# Reshaping a Nanobody Interface on Phosphoribosyl-ATP Pyrophosphatase

The target is phosphoribosyl-ATP pyrophosphatase from Bacillota.

Target sequence: MDDTLKKLYQVVISRKEQPQEGSYTCYLFEKGLDKILKKVGEECAETIIAAKNGVQADTVGEISDLIYHLTVMMVQQGIPLEAVMEELEHRSQKIGNLKQFHVSDHNT

Starting nanobody sequence: QVQLQESGGGLVQAGGSLRLSCAVSGIRLDKALMYWYRQAPGKQRELVAIIPDEDEIKYADSAKGRFTISRDNTKNTVYLQMDNLKPEDTAVYYCNAPRTLYQYWGQGTQVTVSS

All structures and outcomes here are computed from models and interface scores; none is measured by experiment.

1. The first mutant combines two CDR3 substitutions, arginine 99 to histidine and threonine 100 to arginine. Predicted binding is essentially unchanged, so the starting design remains the running best. Arg99 forms a salt bridge with the target's Asp65, whereas His99 makes only marginal contact with Tyr24. Arg100 takes over the charge pairing, bridging to Asp65 and Glu43, while Thr100 only touches Tyr68. The likely reason for the balance is that one positive charge replaces another near the same acid.

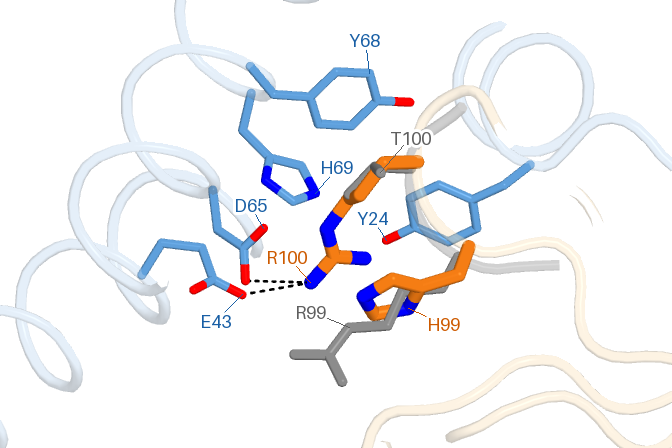
Close-up of threonine 100 to arginine and arginine 99 to histidine, near target residues Tyr24, Glu43, Asp65, Tyr68 and His69; old side chains are gray, new ones orange and target residues blue. Here and below, any dashes link polar atoms that lie close in one sampled model; the text counts only contacts that most of the models share.

2. The next mutant pairs aspartate 53 to leucine, in CDR2, with arginine 99 to aspartate, in CDR3. It is inferior by the score, and the running best stays. In that design, Asp53 hydrogen-bonds to the target's Tyr27 and pairs with Lys35, while Arg99 pairs with Asp65. The mutant's placement on the target is too uncertain for its new contacts to be read. A plausible reason is charge: one substitution removes a partner for a lysine, and the other sets an acid where an acid waits. The two effects cannot be separated.

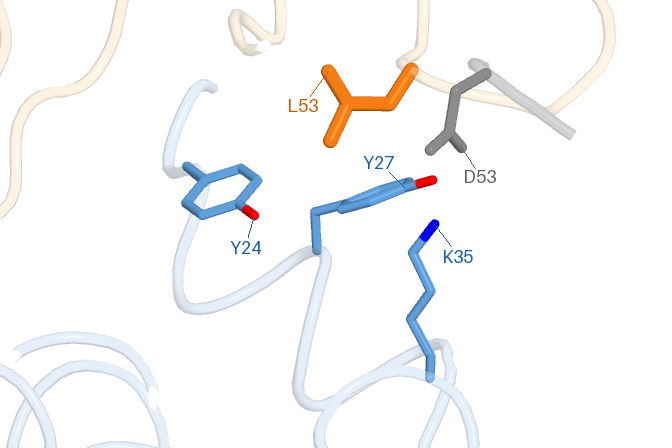
Close-up of aspartate 53 to leucine, with target residues Tyr24, Tyr27 and Lys35.

3. Three substitutions come together here: leucine 33 to methionine and tyrosine 35 to phenylalanine in CDR1, and threonine 100 to aspartate in CDR3. Jointly they are predicted to be harmless but no improvement, and the running best is kept. Met33 still covers the target's Tyr27 and also reaches Tyr24, and Phe35 still rests against Gly22. Asp100 keeps the contact with Tyr68 but brings a negative charge close to Asp65. Perhaps the conserved bulk at 33 and 35 offsets that repulsion, though the trial cannot show it.

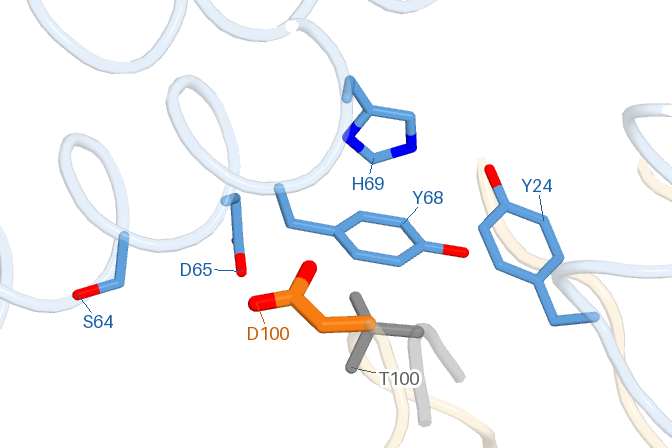
Close-up of threonine 100 to aspartate, with target residues Tyr24, Ser64, Asp65, Tyr68 and His69.

4. This mutant carries aspartate 30 to tyrosine in CDR1 and glutamate 54 to aspartate in CDR2. Predicted binding is improved, and the mutant becomes the running best. Asp30 has no lasting contact with the target, while Tyr30 hydrogen-bonds to Glu46. Asp54 keeps the salt bridge with Lys35 but gives up the one Glu54 makes with Lys38. Nearby, the binder's Lys31 adds salt bridges with Glu43 and Glu62. Removing a negative charge beside the target's acids may help, but the gain belongs to the pair.

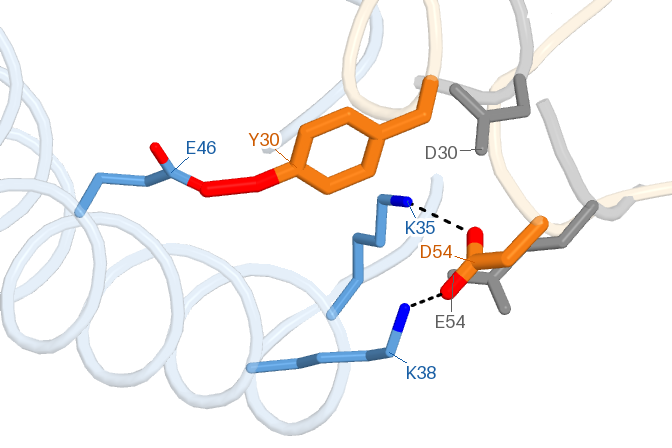
Close-up of glutamate 54 to aspartate and aspartate 30 to tyrosine, with target residues Lys35, Lys38 and Glu46.

5. A single CDR3 substitution, glutamine 103 to asparagine, leaves predicted affinity about where it was, and the running best stands. The Gln103 side chain hydrogen-bonds to the backbone of the target's Gly22; the shorter Asn103 only grazes that residue. The modelled bond therefore seems to contribute little.

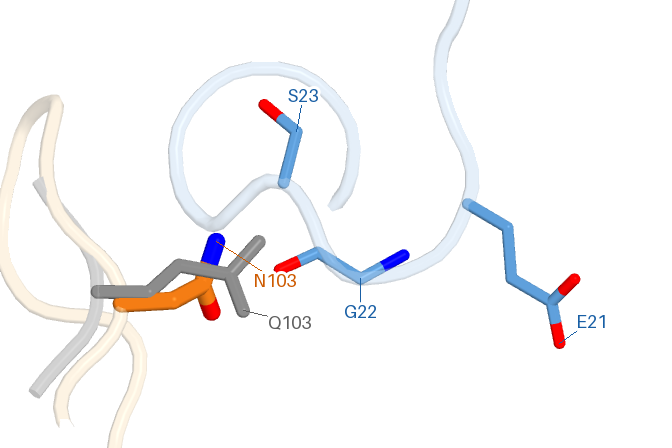
Close-up of glutamine 103 to asparagine, with target residues Glu21, Gly22 and Ser23.

6. Arginine 28 to serine, in CDR1, is predicted to be harmful, so the running best is unchanged. Arg28 forms salt bridges with the target's Glu46 and Glu62, and Ser28 reaches nothing steadily. Neighbouring contacts go too: Tyr30 loses its hydrogen bond to Glu46, and the binder's Lys31 loses its salt bridge with Glu43. The probable cause is the loss of a long, positive side chain facing acids.

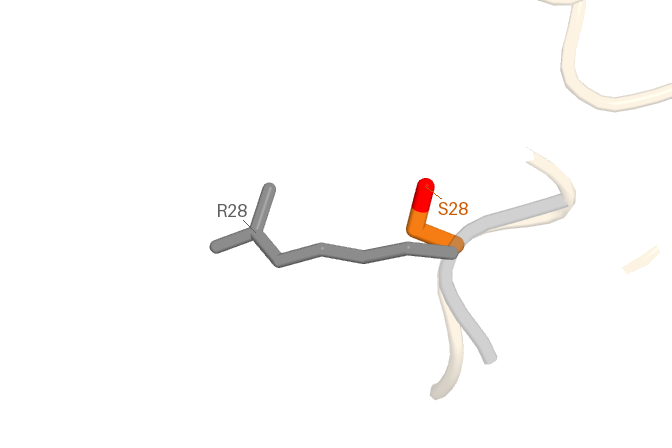
Close-up of arginine 28 to serine, with the old binder laid onto the new pose; no target residue is close enough to be drawn.

7. Leucine 33 to threonine, also in CDR1, is expected to reduce affinity, and the running best holds. Leu33 lies against two target aromatics, Tyr24 and Tyr27; Thr33 keeps only Tyr24. A new salt bridge between the binder's Lys58 and the target's Glu30 does not make up for it. A smaller, more polar side chain probably covers these rings less well.

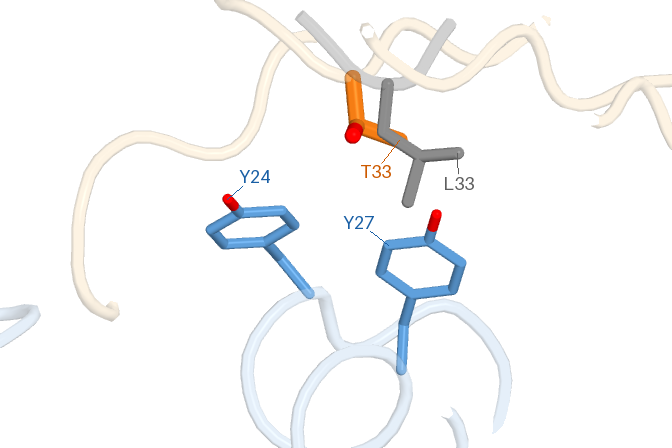
Close-up of leucine 33 to threonine, with target residues Tyr24 and Tyr27.

8. With threonine 100 to tyrosine, in CDR3, the mutant scores level with the running best, which is retained. Tyr100 gains a hydrogen bond to the target's Asp65 and still contacts Tyr68, but the backbone hydrogen bond from residue 100 to Thr25 disappears. Elsewhere, Leu101 loses its contact with Tyr68, and Gln103 its bond to Gly22. The larger side chain appears to trade contacts rather than add them.

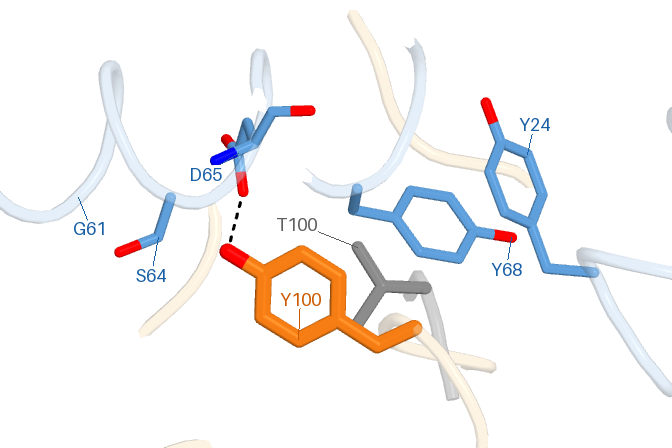
Close-up of threonine 100 to tyrosine, with target residues Tyr24, Gly61, Ser64, Asp65 and Tyr68.

9. Arginine 28 is now replaced by histidine. The substitution is predicted to be harmless, without displacing the running best. His28 gives up the salt bridges with the target's Glu46 and Glu62, yet it hydrogen-bonds to Glu46 and rests against it. Keeping a polar partner for Glu46, which serine fails to do, may be what matters here.

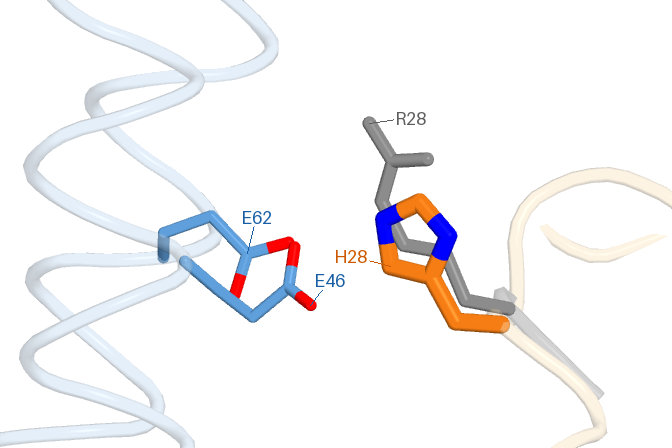
Close-up of arginine 28 to histidine, with target residues Glu46 and Glu62.

10. Lysine 31 to valine, in CDR1, lowers predicted affinity, and the running best stays in place. Lys31 pairs with the target's Glu43 and Glu62 and lies against Glu46. Val31 retains only a hydrogen bond from its backbone to Lys39. An uncharged side chain cannot form salt bridges with this acidic cluster, which likely explains the loss.

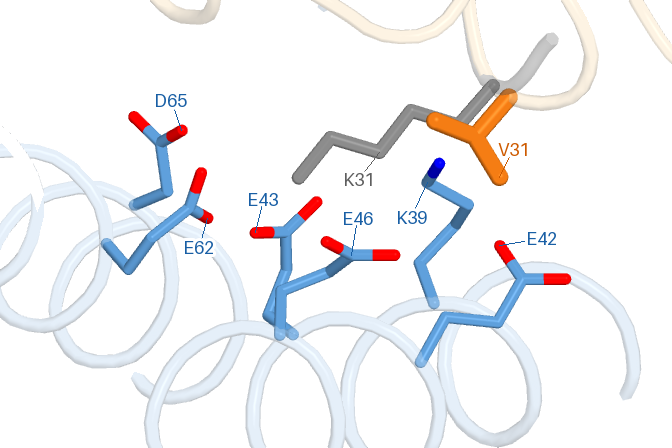
Close-up of lysine 31 to valine, with target residues Lys39, Glu42, Glu43, Glu46, Glu62 and Asp65.

11. Arginine 99 to phenylalanine, in CDR3, is far superior by the score, and this mutant is the new running best. The salt bridge between Arg99 and the target's Asp65 is gone; Phe99 instead lies against Tyr24, Asp65 and His69. Leu33 loses Tyr24 and Tyr35 loses Gly22, so the improvement comes despite some lost contacts. An aromatic ring probably suits the neighbouring Tyr24 and His69 better than a charge does.

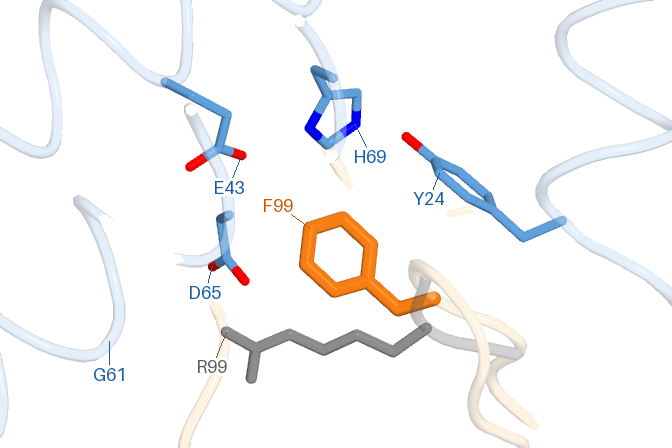
Close-up of arginine 99 to phenylalanine, with target residues Tyr24, Glu43, Gly61, Asp65 and His69.

12. Aspartate 54 to lysine, in CDR2, is joined by threonine 100 to tryptophan, in CDR3. Predicted binding is reduced, and the running best remains. Asp54 pairs with the target's Lys35 and Lys38; Lys54 forfeits both and pairs with Glu42. Trp100 gains contacts with Ser64 and Asp65, but Phe99 loses Tyr24. The reversed charge beside target lysines is a plausible culprit, though the tryptophan may share the blame.

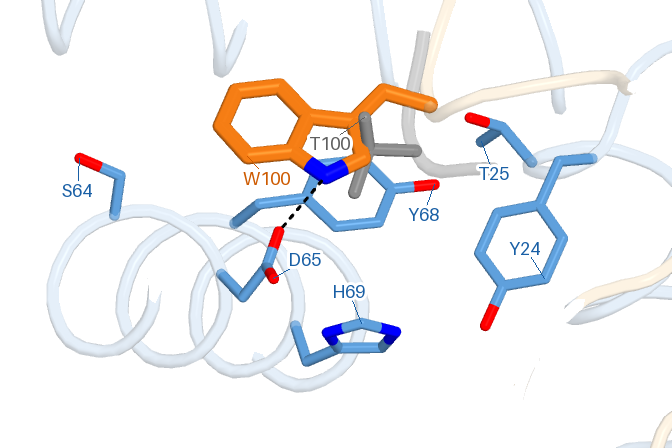
Close-up of threonine 100 to tryptophan, with target residues Tyr24, Thr25, Ser64, Asp65, Tyr68 and His69.

13. Two CDR3 neighbours change together: phenylalanine 99 to tyrosine and threonine 100 to leucine. The mutant is inferior by the score, leaving the running best as it was. Tyr99 gains a hydrogen bond to the target's Asp65 but loses the contacts Phe99 makes with Tyr24 and His69. Leu100 still touches Tyr68. The lost aromatic contacts may outweigh the new polar one, but the pair leaves this unresolved.

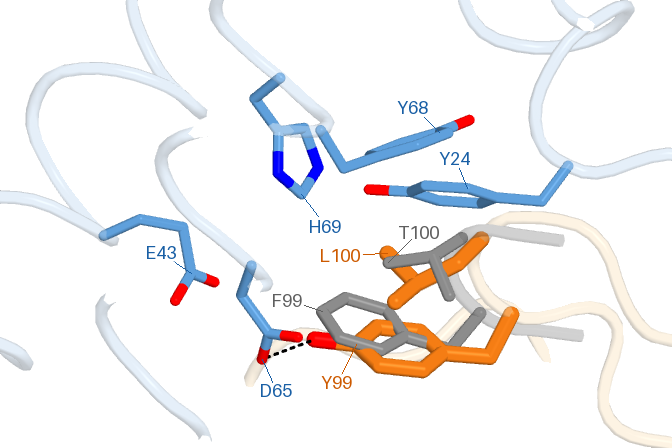
Close-up of threonine 100 to leucine and phenylalanine 99 to tyrosine, with target residues Tyr24, Glu43, Asp65, Tyr68 and His69.

14. Aspartate 54 to valine, tested alone, is predicted to be harmful, and the running best is kept. Asp54 holds salt bridges with the target's Lys35 and Lys38, while Val54 hardly meets either. Losing the negative charge opposite two lysines is the likely reason.

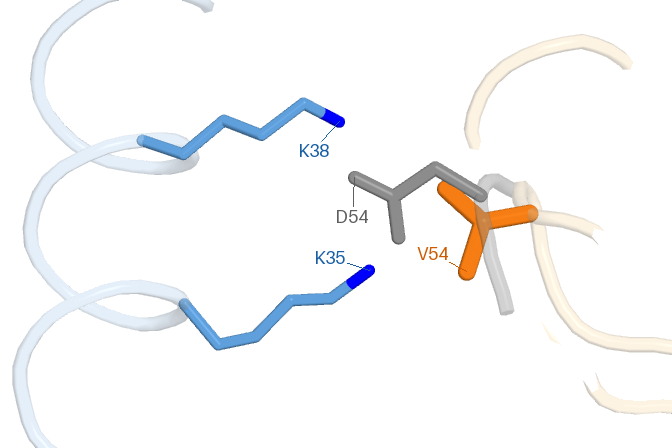
Close-up of aspartate 54 to valine, with target residues Lys35 and Lys38.

15. This mutant combines aspartate 55 to glycine in CDR2 with proline 98 to alanine and threonine 100 to glutamine in CDR3. Together they are expected to enhance affinity, and the mutant becomes the running best. Gly55 abandons Asp55's salt bridge with the target's Lys31, and Ala98 keeps the contact with Tyr24. Gln100 still touches Tyr68 and adds hydrogen bonds, from its side chain to Asp65 and from its backbone to Thr25. The new polar contacts may outweigh the lost salt bridge, but no single substitution can claim the gain.

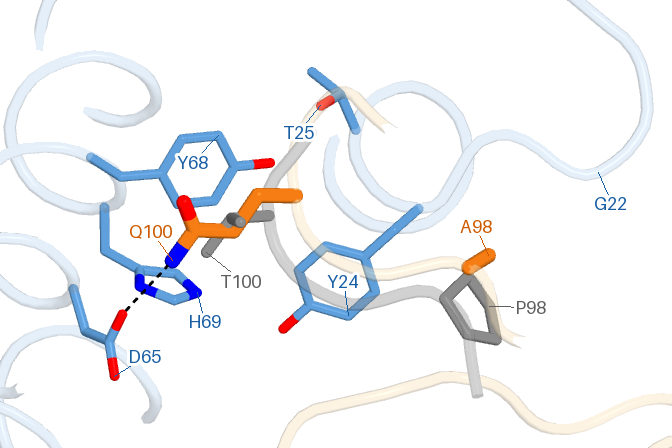
Close-up of threonine 100 to glutamine and proline 98 to alanine, with target residues Gly22, Tyr24, Thr25, Asp65, Tyr68 and His69.

16. In CDR1, lysine 31 to leucine is paired with tyrosine 35 to lysine. Predicted affinity falls sharply, and the running best is untouched. The binder's Lys31 pairs with four target acids, Glu43, Glu46, Glu62 and Asp65; Leu31 only skims the area. Lys35 hydrogen-bonds to the backbone of Gly22, where Tyr35 makes a looser contact. Loss of positive charge at 31 probably drives much of the decline, as valine there also fares worse, but the share due to Lys35 is unknown.

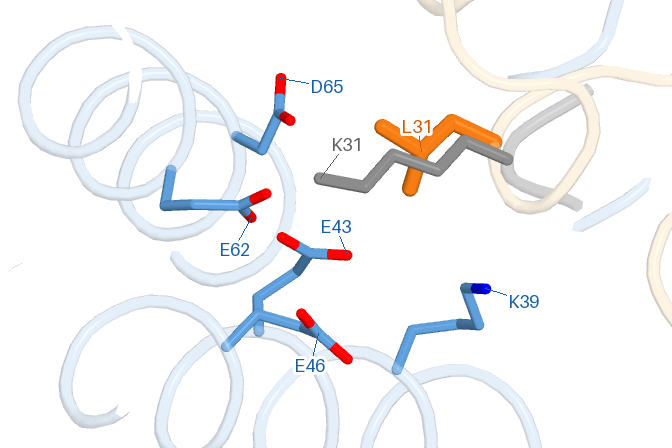
Close-up of lysine 31 to leucine, with target residues Lys39, Glu43, Glu46, Glu62 and Asp65.

17. Proline 52 to lysine, in CDR2, is superior by the score, and the mutant becomes the running best. Pro52 scarcely meets the target's Tyr27, whereas Lys52 lies firmly against it, and Asp53 gains a hydrogen bond to the same tyrosine. In exchange, Asp53 loses its salt bridge with Lys39, and Asp54 those with Lys35 and Lys38. The longer side chain probably covers the tyrosine better.

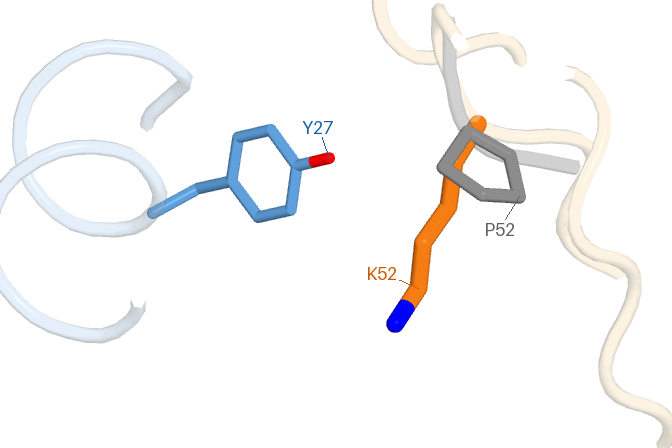
Close-up of proline 52 to lysine, with target residue Tyr27.

The mutant of trial 17 is the overall best, and its predicted binding is far better than that of the starting design.

Final nanobody sequence: QVQLQESGGGLVQAGGSLRLSCAVSGIRLYKALMYWYRQAPGKQRELVAIIKDDGEIKYADSAKGRFTISRDNTKNTVYLQMDNLKPEDTAVYYCNAAFQLYQYWGQGTQVTVSS

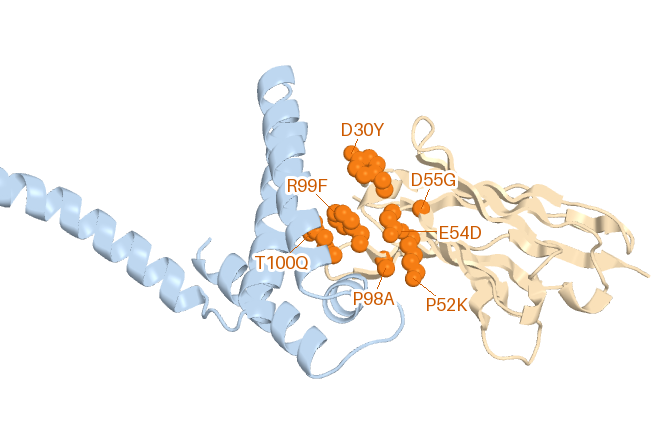
The whole final complex, with the target in pale blue, the binder in pale orange and the side chains that differ from the start as orange spheres.

**What this target wants from a binder**

The predictions favor positive charge in CDR1 facing the target's acids, Glu43, Glu46, Glu62 and Asp65. Lysine at 31 is the clearest case, since valine alone is worse. At 28, arginine and histidine are about equal and serine is worse. Tyrosine at 30 belongs to a favorable pair, so its own worth is unproven.

Around Tyr24 and Tyr27, the predictions favor greasy or long side chains: leucine rather than threonine at 33, and lysine rather than proline at 52. Phenylalanine at 99 gives a large predicted gain over arginine, even at the cost of a salt bridge; tyrosine there looks less suitable, but was tried only alongside another substitution.

Position 54 favors an acid over valine when it faces Lys35 and Lys38, although those salt bridges are absent from the final model. Position 100 is more forgiving: tyrosine matches threonine, and glutamine appears in a favorable combination. Asparagine serves about as well as glutamine at 103.

The things to avoid are uncharged side chains at 31, a small polar one at 33 and, with less certainty, a positive charge at 54. A gain in contacts is no guarantee either, as the tryptophan mutant shows.